The target was a HEPN AbiU2-like domain-containing protein from Burkholderiales. The site of interest spanned helical segments and two loops, with hydrophobic side chains lying among charged ones.

Target sequence: MQDRTATNTQRSSATIEERLQGVKSAVEAAQDEAILAVQFHETWRPTIADADLRRRMGHSFATHSFHIIRMALRREVLLALMRLWDKDSRAVKVTGIAELLRDKAFFDELVRERASRIGFRFDVTESMRDTLEPKRDQILALVRKYTHGKERPTLLERLTTLRHEQLAHRQTREPTDPAELQHTDEEVEEFYQDTLEIVGLMLSVFLGRAFDIAGDAKDVFQHHAKFFWAAARGERTAGHPFFKPRPE

The binder was a nanobody, numbered here sequentially along its chain, and it began as: EVQLVESGGGVVQPGGSLRLSCAASGFSIFDYLEYWYRQAAGIERELIASIDMSGRTSYVDSVKGRFTISRDNSENTMYLQMNSLRAEDTGLYYCAALNFLTAKTPEPDYWGQGTLVTVSS

Folding the sequences together gives this model.
């Protein structure tokens, strides 16, 4: 009796500080997952956006393998996004963090912790609230866009179902009608960009980190992907052992 | 190349007023908590006033009601209006800036060179 009661009370009532620390760890993990998504996305993007690449790879013995690689990269982007939105109770992800931010007591404690974290001379609690509250509201609005949309099934629901059917390879249930699972590249791109925005806002709110994932990480991996695909086509670019700059 | 440049210091009689300016370049003051410090001869610098990104101000007791910190975002400039000046207000006045969200310590990231205020008969 006492053990069960104490355990339940401990988990439910004494956990705001523990939940805060747990969420900070979850935000760190979300940053890593978002960076992974950017790596795959920027390696994949030339396969659809670079007409010269598609033309040269689409008319060779490499064509079949090129399409396999393109599809694999795209799949990894979608899987990374779905892991960020996973509702599994063992890991706190985007939707779980949003729920905690809706809790007034939790958000008030976050403001107090941020205001006291580095020992400001003046009481900055209200200054911190004025700064964090708009960012919290932005996170909640973006999350609601994908969890409370009027369209049913939502994009998030469609992608979740598609992932389960593709991964399971089961014969124990009927596949969902493909028309119900349709999505466009534009929808997925918007979802990708919004997910990166959510993660960036969470870094700012919980960790005080100013990291422009969609800009800074993109630029790095876009650069690397450009040279990778040039090398795959047999081009010698800066960094290649036999690169020779053009005379100008 | 971030720069904070103070101006407006001078000599004034007790009970008089001065307005100090701190012009910022190389960064937007929208992302920074801004401070005024003062330093009397032989004493450590003392934080006397702050203004945050939304205009919320704080003052130490010795200047409260006499000094007003403000800023003009279009000019990227912070001000300190000092009224009812006393001899003990004499010293070097510094502006400083700290990135509020990313700071790891309460020490400012940037400092001005200081402007001298002398309150004497």
């Amino acid at each position: 009796m006492q053990d069960r009661t104490a355990t339940n009370t401990q988990r439910s009532s004494a956990t705001i500080e523990e939940r805060l620390q747990g969420v900070k760890s979850a935000v760190e993990a979300a940053q890593d997952e978002a960076i992974l998504a950017v790596q795959f996305h920027e390696t994949w993007r030339p396969t659809i956006a670079d007409a010269d690449l598609r033309r040269r790879m689409g008319h060779s013995f490499a064509t079949h393998s090129f399409h396999i690689i393109r599809m694999a990269l795209r799949r990894e982007v979608l899987l990374a996004l779905m892991r960020l939105w996973d509702k599994d109770s063992r890991a706190v992800k985007v939707t779980g963090i949003a729920e905690l931010l809706r809790d007034k007591a939790f958000f008030d404690e976050l403001v107090r912790e941020r205001a006291s974290r580095i020992g400001f001379r003046f009481d900055v609690t209200e200054s911190m609230r004025d700064t964090l509250e708009p960012k919290r509201d932005q996170i909640l609005a973006l999350v609601r866009k994908y969890t409370h949309g009027k369209e049913r099934p939502t994009l998030l629901e469609r992608l979740t179902t598609l992932r389960h059917e593709q991964l399971a390879h089961r014969q124990t249930r009927e596949p969902t009608d493909p028309a119900e699972l349709q999505h466009t590249d534009e929808e997925v791109e918007e979802f990708y960009q919004d997910t990166l925005e959510i993660v960036g806002l969470m870094l700012s709110v919980f960790l005080g980190r100013a990291f422009d994932i969609a800009g800074d990480a993109k630029d790095v991996f876009q650069h690397h992907a450009k040279f990778f695909w040039a090398a795959a086509r047999g081009e010698r670019t800066a960094g290649h052992p036999f690169f020779k700059p053009r005379p100008e | 190349e971030v720069q904070l440049v103070e101006s407006g210091g001078g000599v004034v009689q007790p009970g008089g007023s001065l307005r100090l300016s701190c012009a910022a370049s190389g960064f937007s003051i929208f992302d920074y908590l801004e401070y005024w410090y003062r330093q009397a001869a032989g004493i450590e610098r003392e934080l006397i006033a702050s203004i945050d990104m939304s205009g919320r101000t704080s003052y130490v007791d010795s200047v409260k009601g006499r000094f007003t910190i403000s800023r003009d975002n279009s000019e990227n400039t912070m001000y300190l209006q000092m009224n009812s000046l006393r001899a003990e207000d004499t010293g070097l006045y510094y502006c400083a800036a700290l990135n509020f969200l990313t700071a790891k310590t309460p020490e400012p990231d940037y400092w001005g060179q200081g402007t001298l205020v002398t309150v004497s008969s």

All structures and binding outcomes below were computed, and none was measured in an experiment. Each variant was compared with the current lead, initially the starting design.

Trial 1 combined L101M and T102A in the nanobody's CDR3 loop and was predicted to bind worse. A branched leucine became a more flexible methionine, and its neighbor lost a hydroxyl and some bulk. Neither the starting design nor this variant could be placed reliably on the target, so no contact explained the difference.

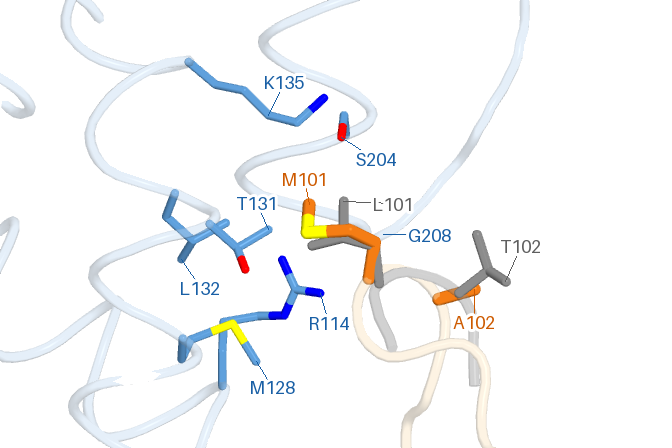
L101M and T102A with target residues including R114, T131 and G208; old side chains are gray, new ones orange and target residues blue. Each close-up shows one of several predicted models, with close polar atoms joined by dashes; the description keeps to bonds found in a majority of the models.

Trial 2, T102S, was computed to be unfavorable. Serine kept the hydroxyl and gave up only a methyl group, but with the binding geometry still uncertain, that methyl's role was unknown.

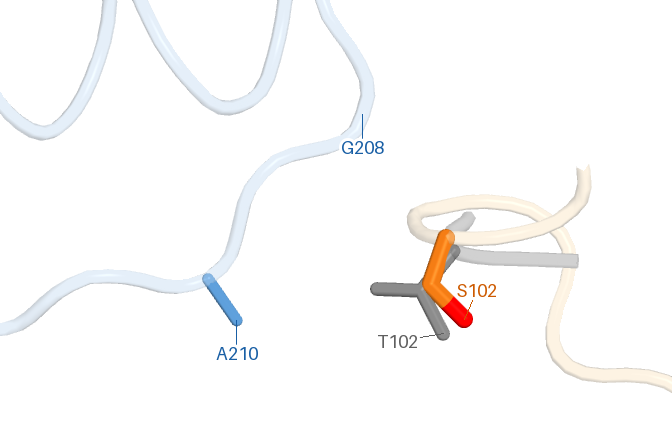
T102S with target residues G208 and A210.

In trial 3, the CDR3 substitution P106G was expected to reduce affinity. Proline restrains a backbone and glycine frees it, so a floppier loop was a possible cause, though no dependable contacts supported the idea.

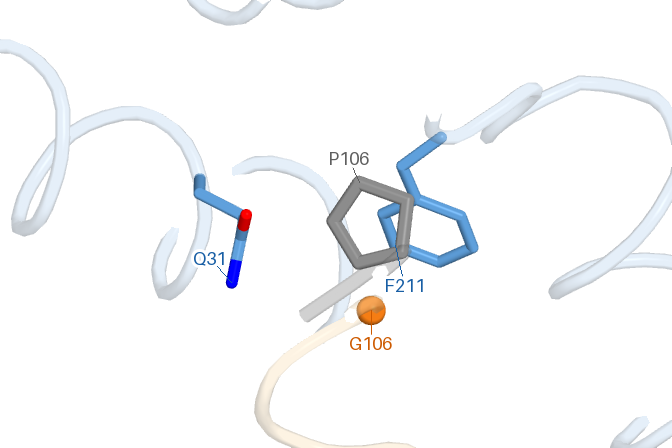
P106G with target residues Q31 and F211, the earlier binder overlaid on the variant's pose.

Trial 4 made F100V, also in CDR3, and the variant was predicted to bind more weakly. An aromatic ring gave way to a short side chain that branches close to the backbone. Neither had identifiable partners on the target.

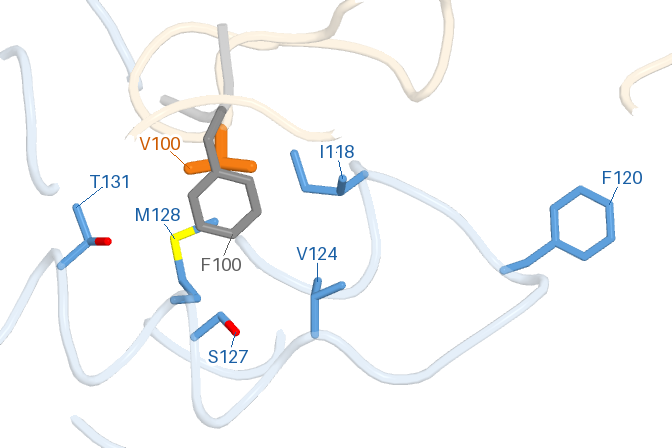
F100V with target residues including I118, V124 and M128.

Trial 5 paired Y59T in CDR2 with P106L in CDR3, a combination expected to hurt. It removed both an aromatic ring and a backbone restraint, and the unresolved interface gave no way to apportion the cost.

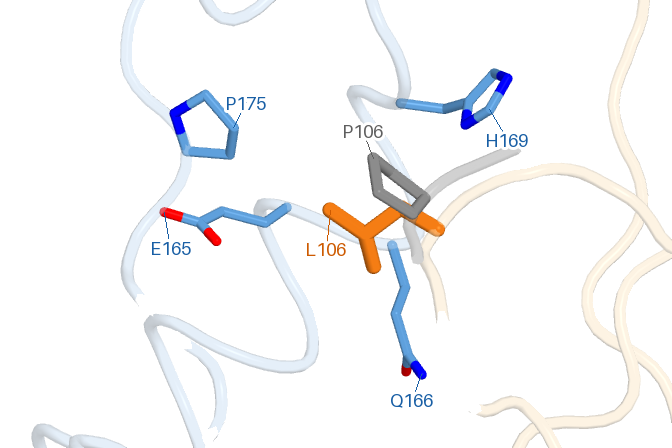
P106L with target residues E165, Q166, H169 and P175, the earlier binder overlaid on the variant's pose.

T105D, in trial 6, was computed to be unfavorable. It added a negative charge to CDR3, but what that charge faced remained unclear.

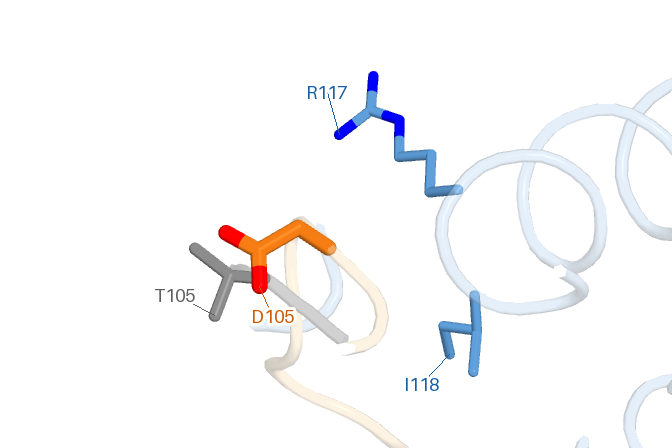
T105D with target residues R117 and I118.

Trial 7 tried T105D together with T102N and was predicted to bind worse. An amide at position 102 did not rescue the aspartate variant, and the nanobody's placement stayed in doubt.

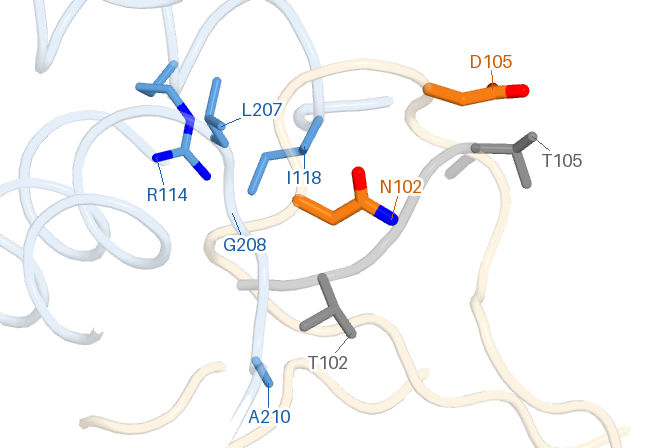
T102N and T105D with target residues including R114, L207 and G208.

Trial 8, A103W, was expected to reduce affinity. Replacing a methyl group in CDR3 with a bulky indole might have caused crowding, although there were no trustworthy contacts to check.

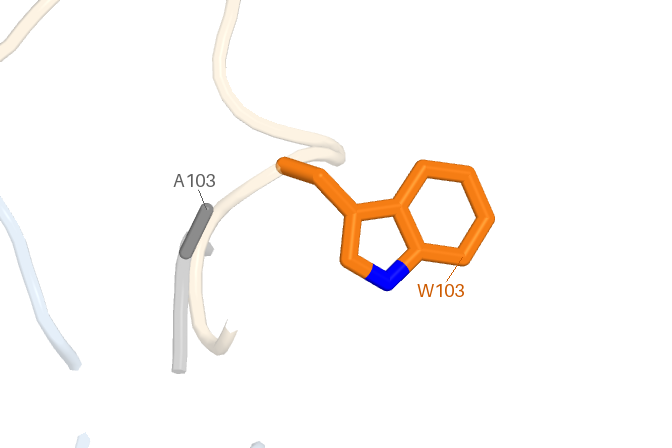
A103W, with the earlier binder overlaid on the variant's pose.

Trial 9 tested A103I, which was predicted to bind more weakly. Its geometry was also uncertain, but two larger hydrophobic residues had now fallen behind alanine, suggesting limited room. The starting design remained the current lead.

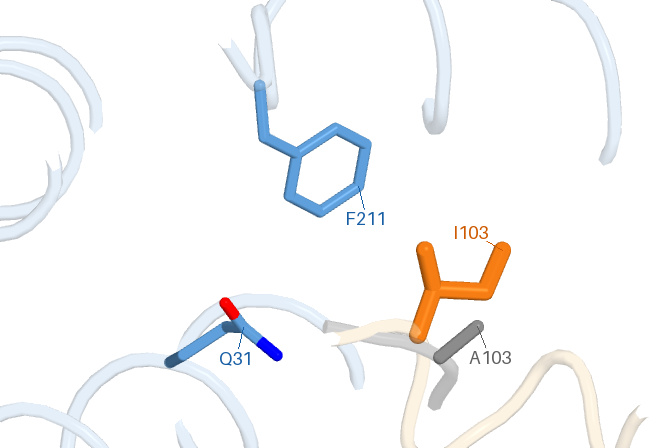
A103I with target residues Q31 and F211, the earlier binder overlaid on the variant's pose.

In trial 10, the CDR2 substitution S58N was predicted to bind better. The nanobody now took up a credible position, with N58 resting against F122 in a target loop. Asparagine reaches farther than serine, and its flat amide may have offered that ring a better surface. S58N was carried forward.

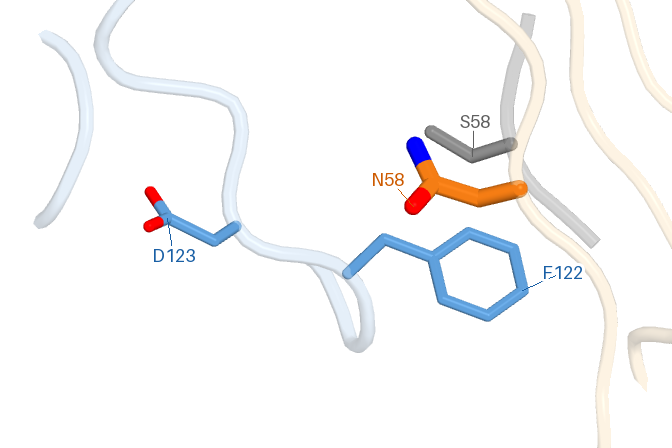
S58N with target residues F122 and D123.

Trial 11, N58D, was computed to be unfavorable. The defined binding mode was lost, leaving the contact with target F122 in doubt. Aspartate has nearly the shape of asparagine, so charge was the likely problem, perhaps through the cost of stripping water from a carboxylate beside an aromatic ring.

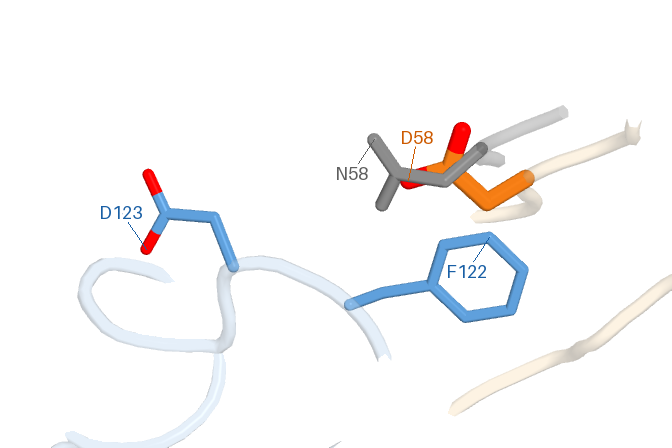
N58D with target residues F122 and D123.

Trial 12 made R56S in CDR2 and was expected to reduce affinity sharply. The arginine had lain against target E126 and formed a salt bridge with target D130, whereas the serine variant could not be placed with confidence. Serine presumably lacked both the reach and the positive charge suited to this acidic stretch of helix.

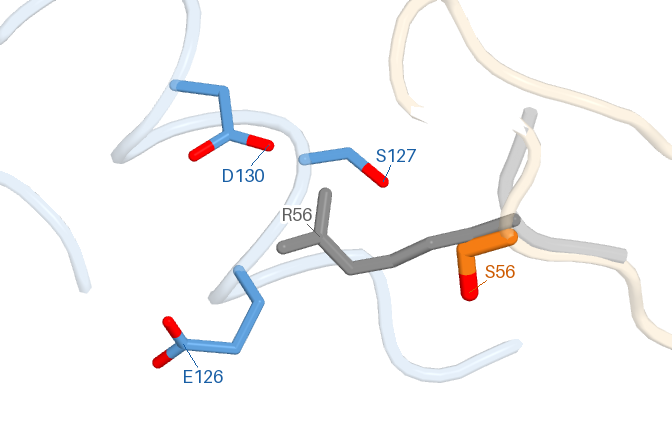
R56S with target residues E126, S127 and D130, the variant overlaid on the earlier pose.

With F100L, trial 13 was predicted to bind much more tightly. The phenylalanine had touched target I118, V124, S127 and M128. Leucine kept S127 and M128, gave up the other two and reached T131, while its backbone hydrogen-bonded to target R114. Nearby, the nanobody's T102 gained contact with target G208.

Leucine may have let CDR3 settle more closely along the helix. Smaller size alone seemed insufficient, since valine had been unfavorable in the starting design, perhaps for lack of reach. This variant became the current lead.

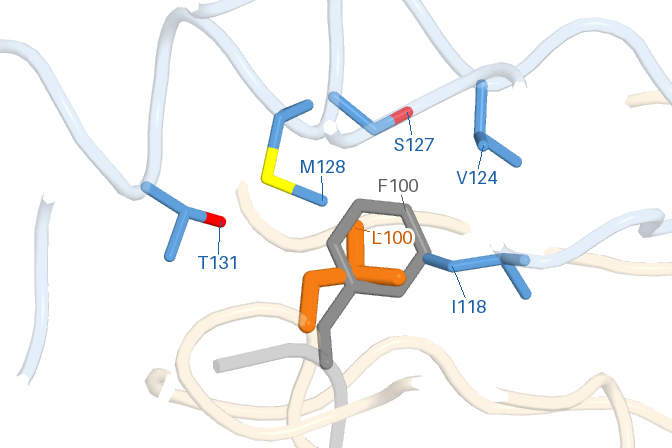
F100L with target residues I118, V124, S127, M128 and T131.

Trial 14 combined T102Y and K104Q in CDR3 and was expected to enhance affinity. Where threonine had met only target G208, tyrosine spread across S204, G208, R209 and A210. The lysine had merely grazed target R117, I118, L207 and G208, while glutamine formed a hydrogen bond to the backbone of L207.

A broad ring plausibly covered this helix end and loop better, and removing a positive charge near target R117 may also have helped. Neither substitution was tested alone, so the credit belonged to the pair, and both joined the current lead.

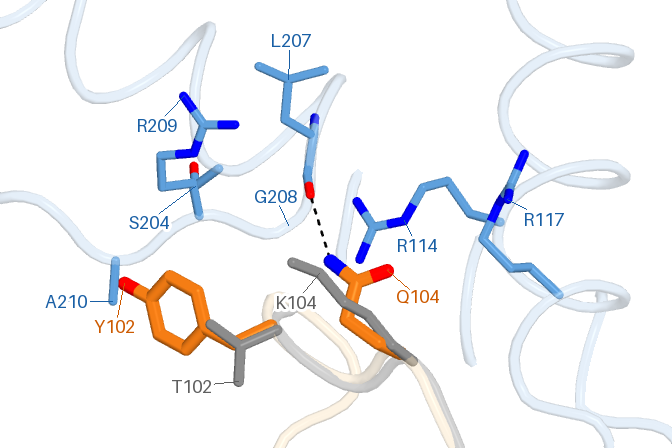
T102Y and K104Q with target residues including S204, L207, G208, R209 and A210.

Trial 15, R56N, was predicted to bind worse. Asparagine only brushed target D130, giving up arginine's salt bridge and its contact with target E126. As with serine, a shorter, neutral side chain appeared to be a poor substitute beside these acids.

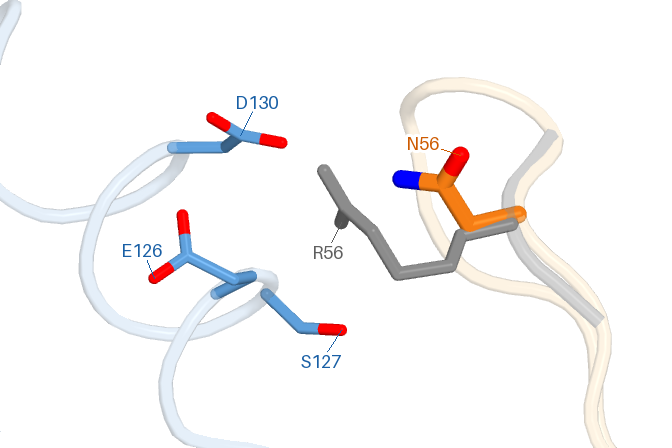
R56N with target residues E126, S127 and D130.

Trial 16 introduced S50R in CDR2 and Y102R in CDR3, and was computed to be strongly unfavorable. S50 had sat against target F122, and Y102 had covered target S204 and G208 through A210. With both replaced, no reliable binding mode remained. Arginine might have been too bulky beside F122, or repelled by target R209, but the trial could not separate these possibilities.

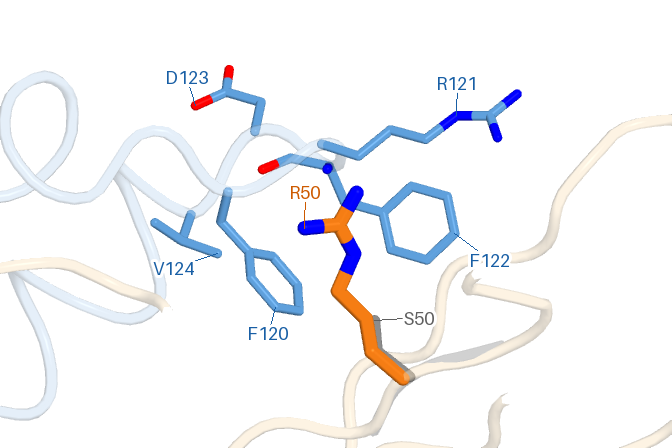
S50R with target residues F120 through V124, the variant overlaid on the earlier pose.

In trial 17, the CDR3 substitution L101H was expected to hurt. Histidine preserved the backbone hydrogen bond to target R114 and the contacts with T131 and K135, and even added a hydrogen bond to K135. However, both it and the neighboring Y102 lost contact with target S204. The new polar bond apparently did not repay the loss of leucine's fit, a reading consistent with the earlier methionine variant, although that one also carried T102A.

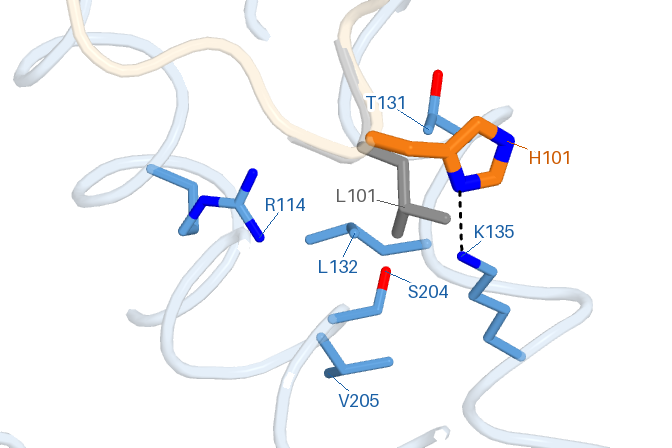
L101H with target residues including R114, T131, K135 and S204.

The best design overall came from trial 14 and carried S58N, F100L, T102Y and K104Q. It was predicted to bind far better than the start, with a confidently modelled interface.

Its sequence was: EVQLVESGGGVVQPGGSLRLSCAASGFSIFDYLEYWYRQAAGIERELIASIDMSGRTNYVDSVKGRFTISRDNSENTMYLQMNSLRAEDTGLYYCAALNLLYAQTPEPDYWGQGTLVTVSS

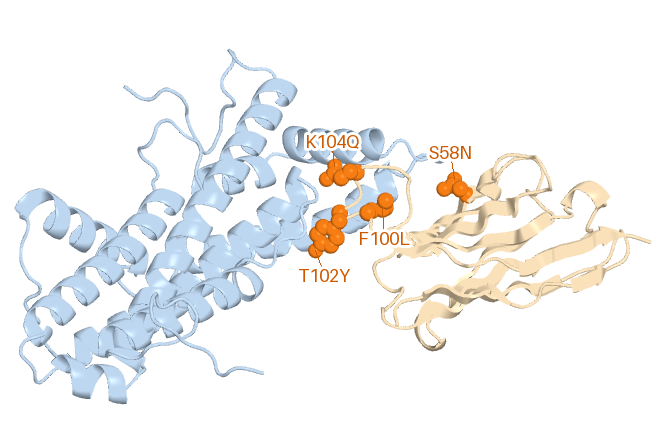
The final complex, with the target pale blue, the nanobody pale orange and side chains that differ from the start as orange spheres.

Taken together, the predictions favored a binder that engaged several neighboring patches. On the target's aromatic loop, F120 met the nanobody's L33, Y35, L47 and P106, while F122 met its L47, S50, N58 and V60. These partners were all uncharged. A neutral amide was preferred at 58, and both variants that gave up proline at 106 fared worse. At the target's acidic E126 and D130, the predictions favored a long, positive arginine at binder position 56, accompanied by hydrogen bonds from binder S54 to target D130 and from binder D52 to target S127.

In CDR3, they favored leucines at 100 and 101, with side chains against the target helix around T131 and backbones bonded to target R114. They also favored a small alanine at 103 beside target I118, and the pairing of tyrosine at 102 with glutamine at 104 along target S204 to A210. They argued against a negative charge at 58 or 105, short neutral residues at 56, valine at 100, histidine at 101, added bulk at 103, and arginines placed together at 50 and 102.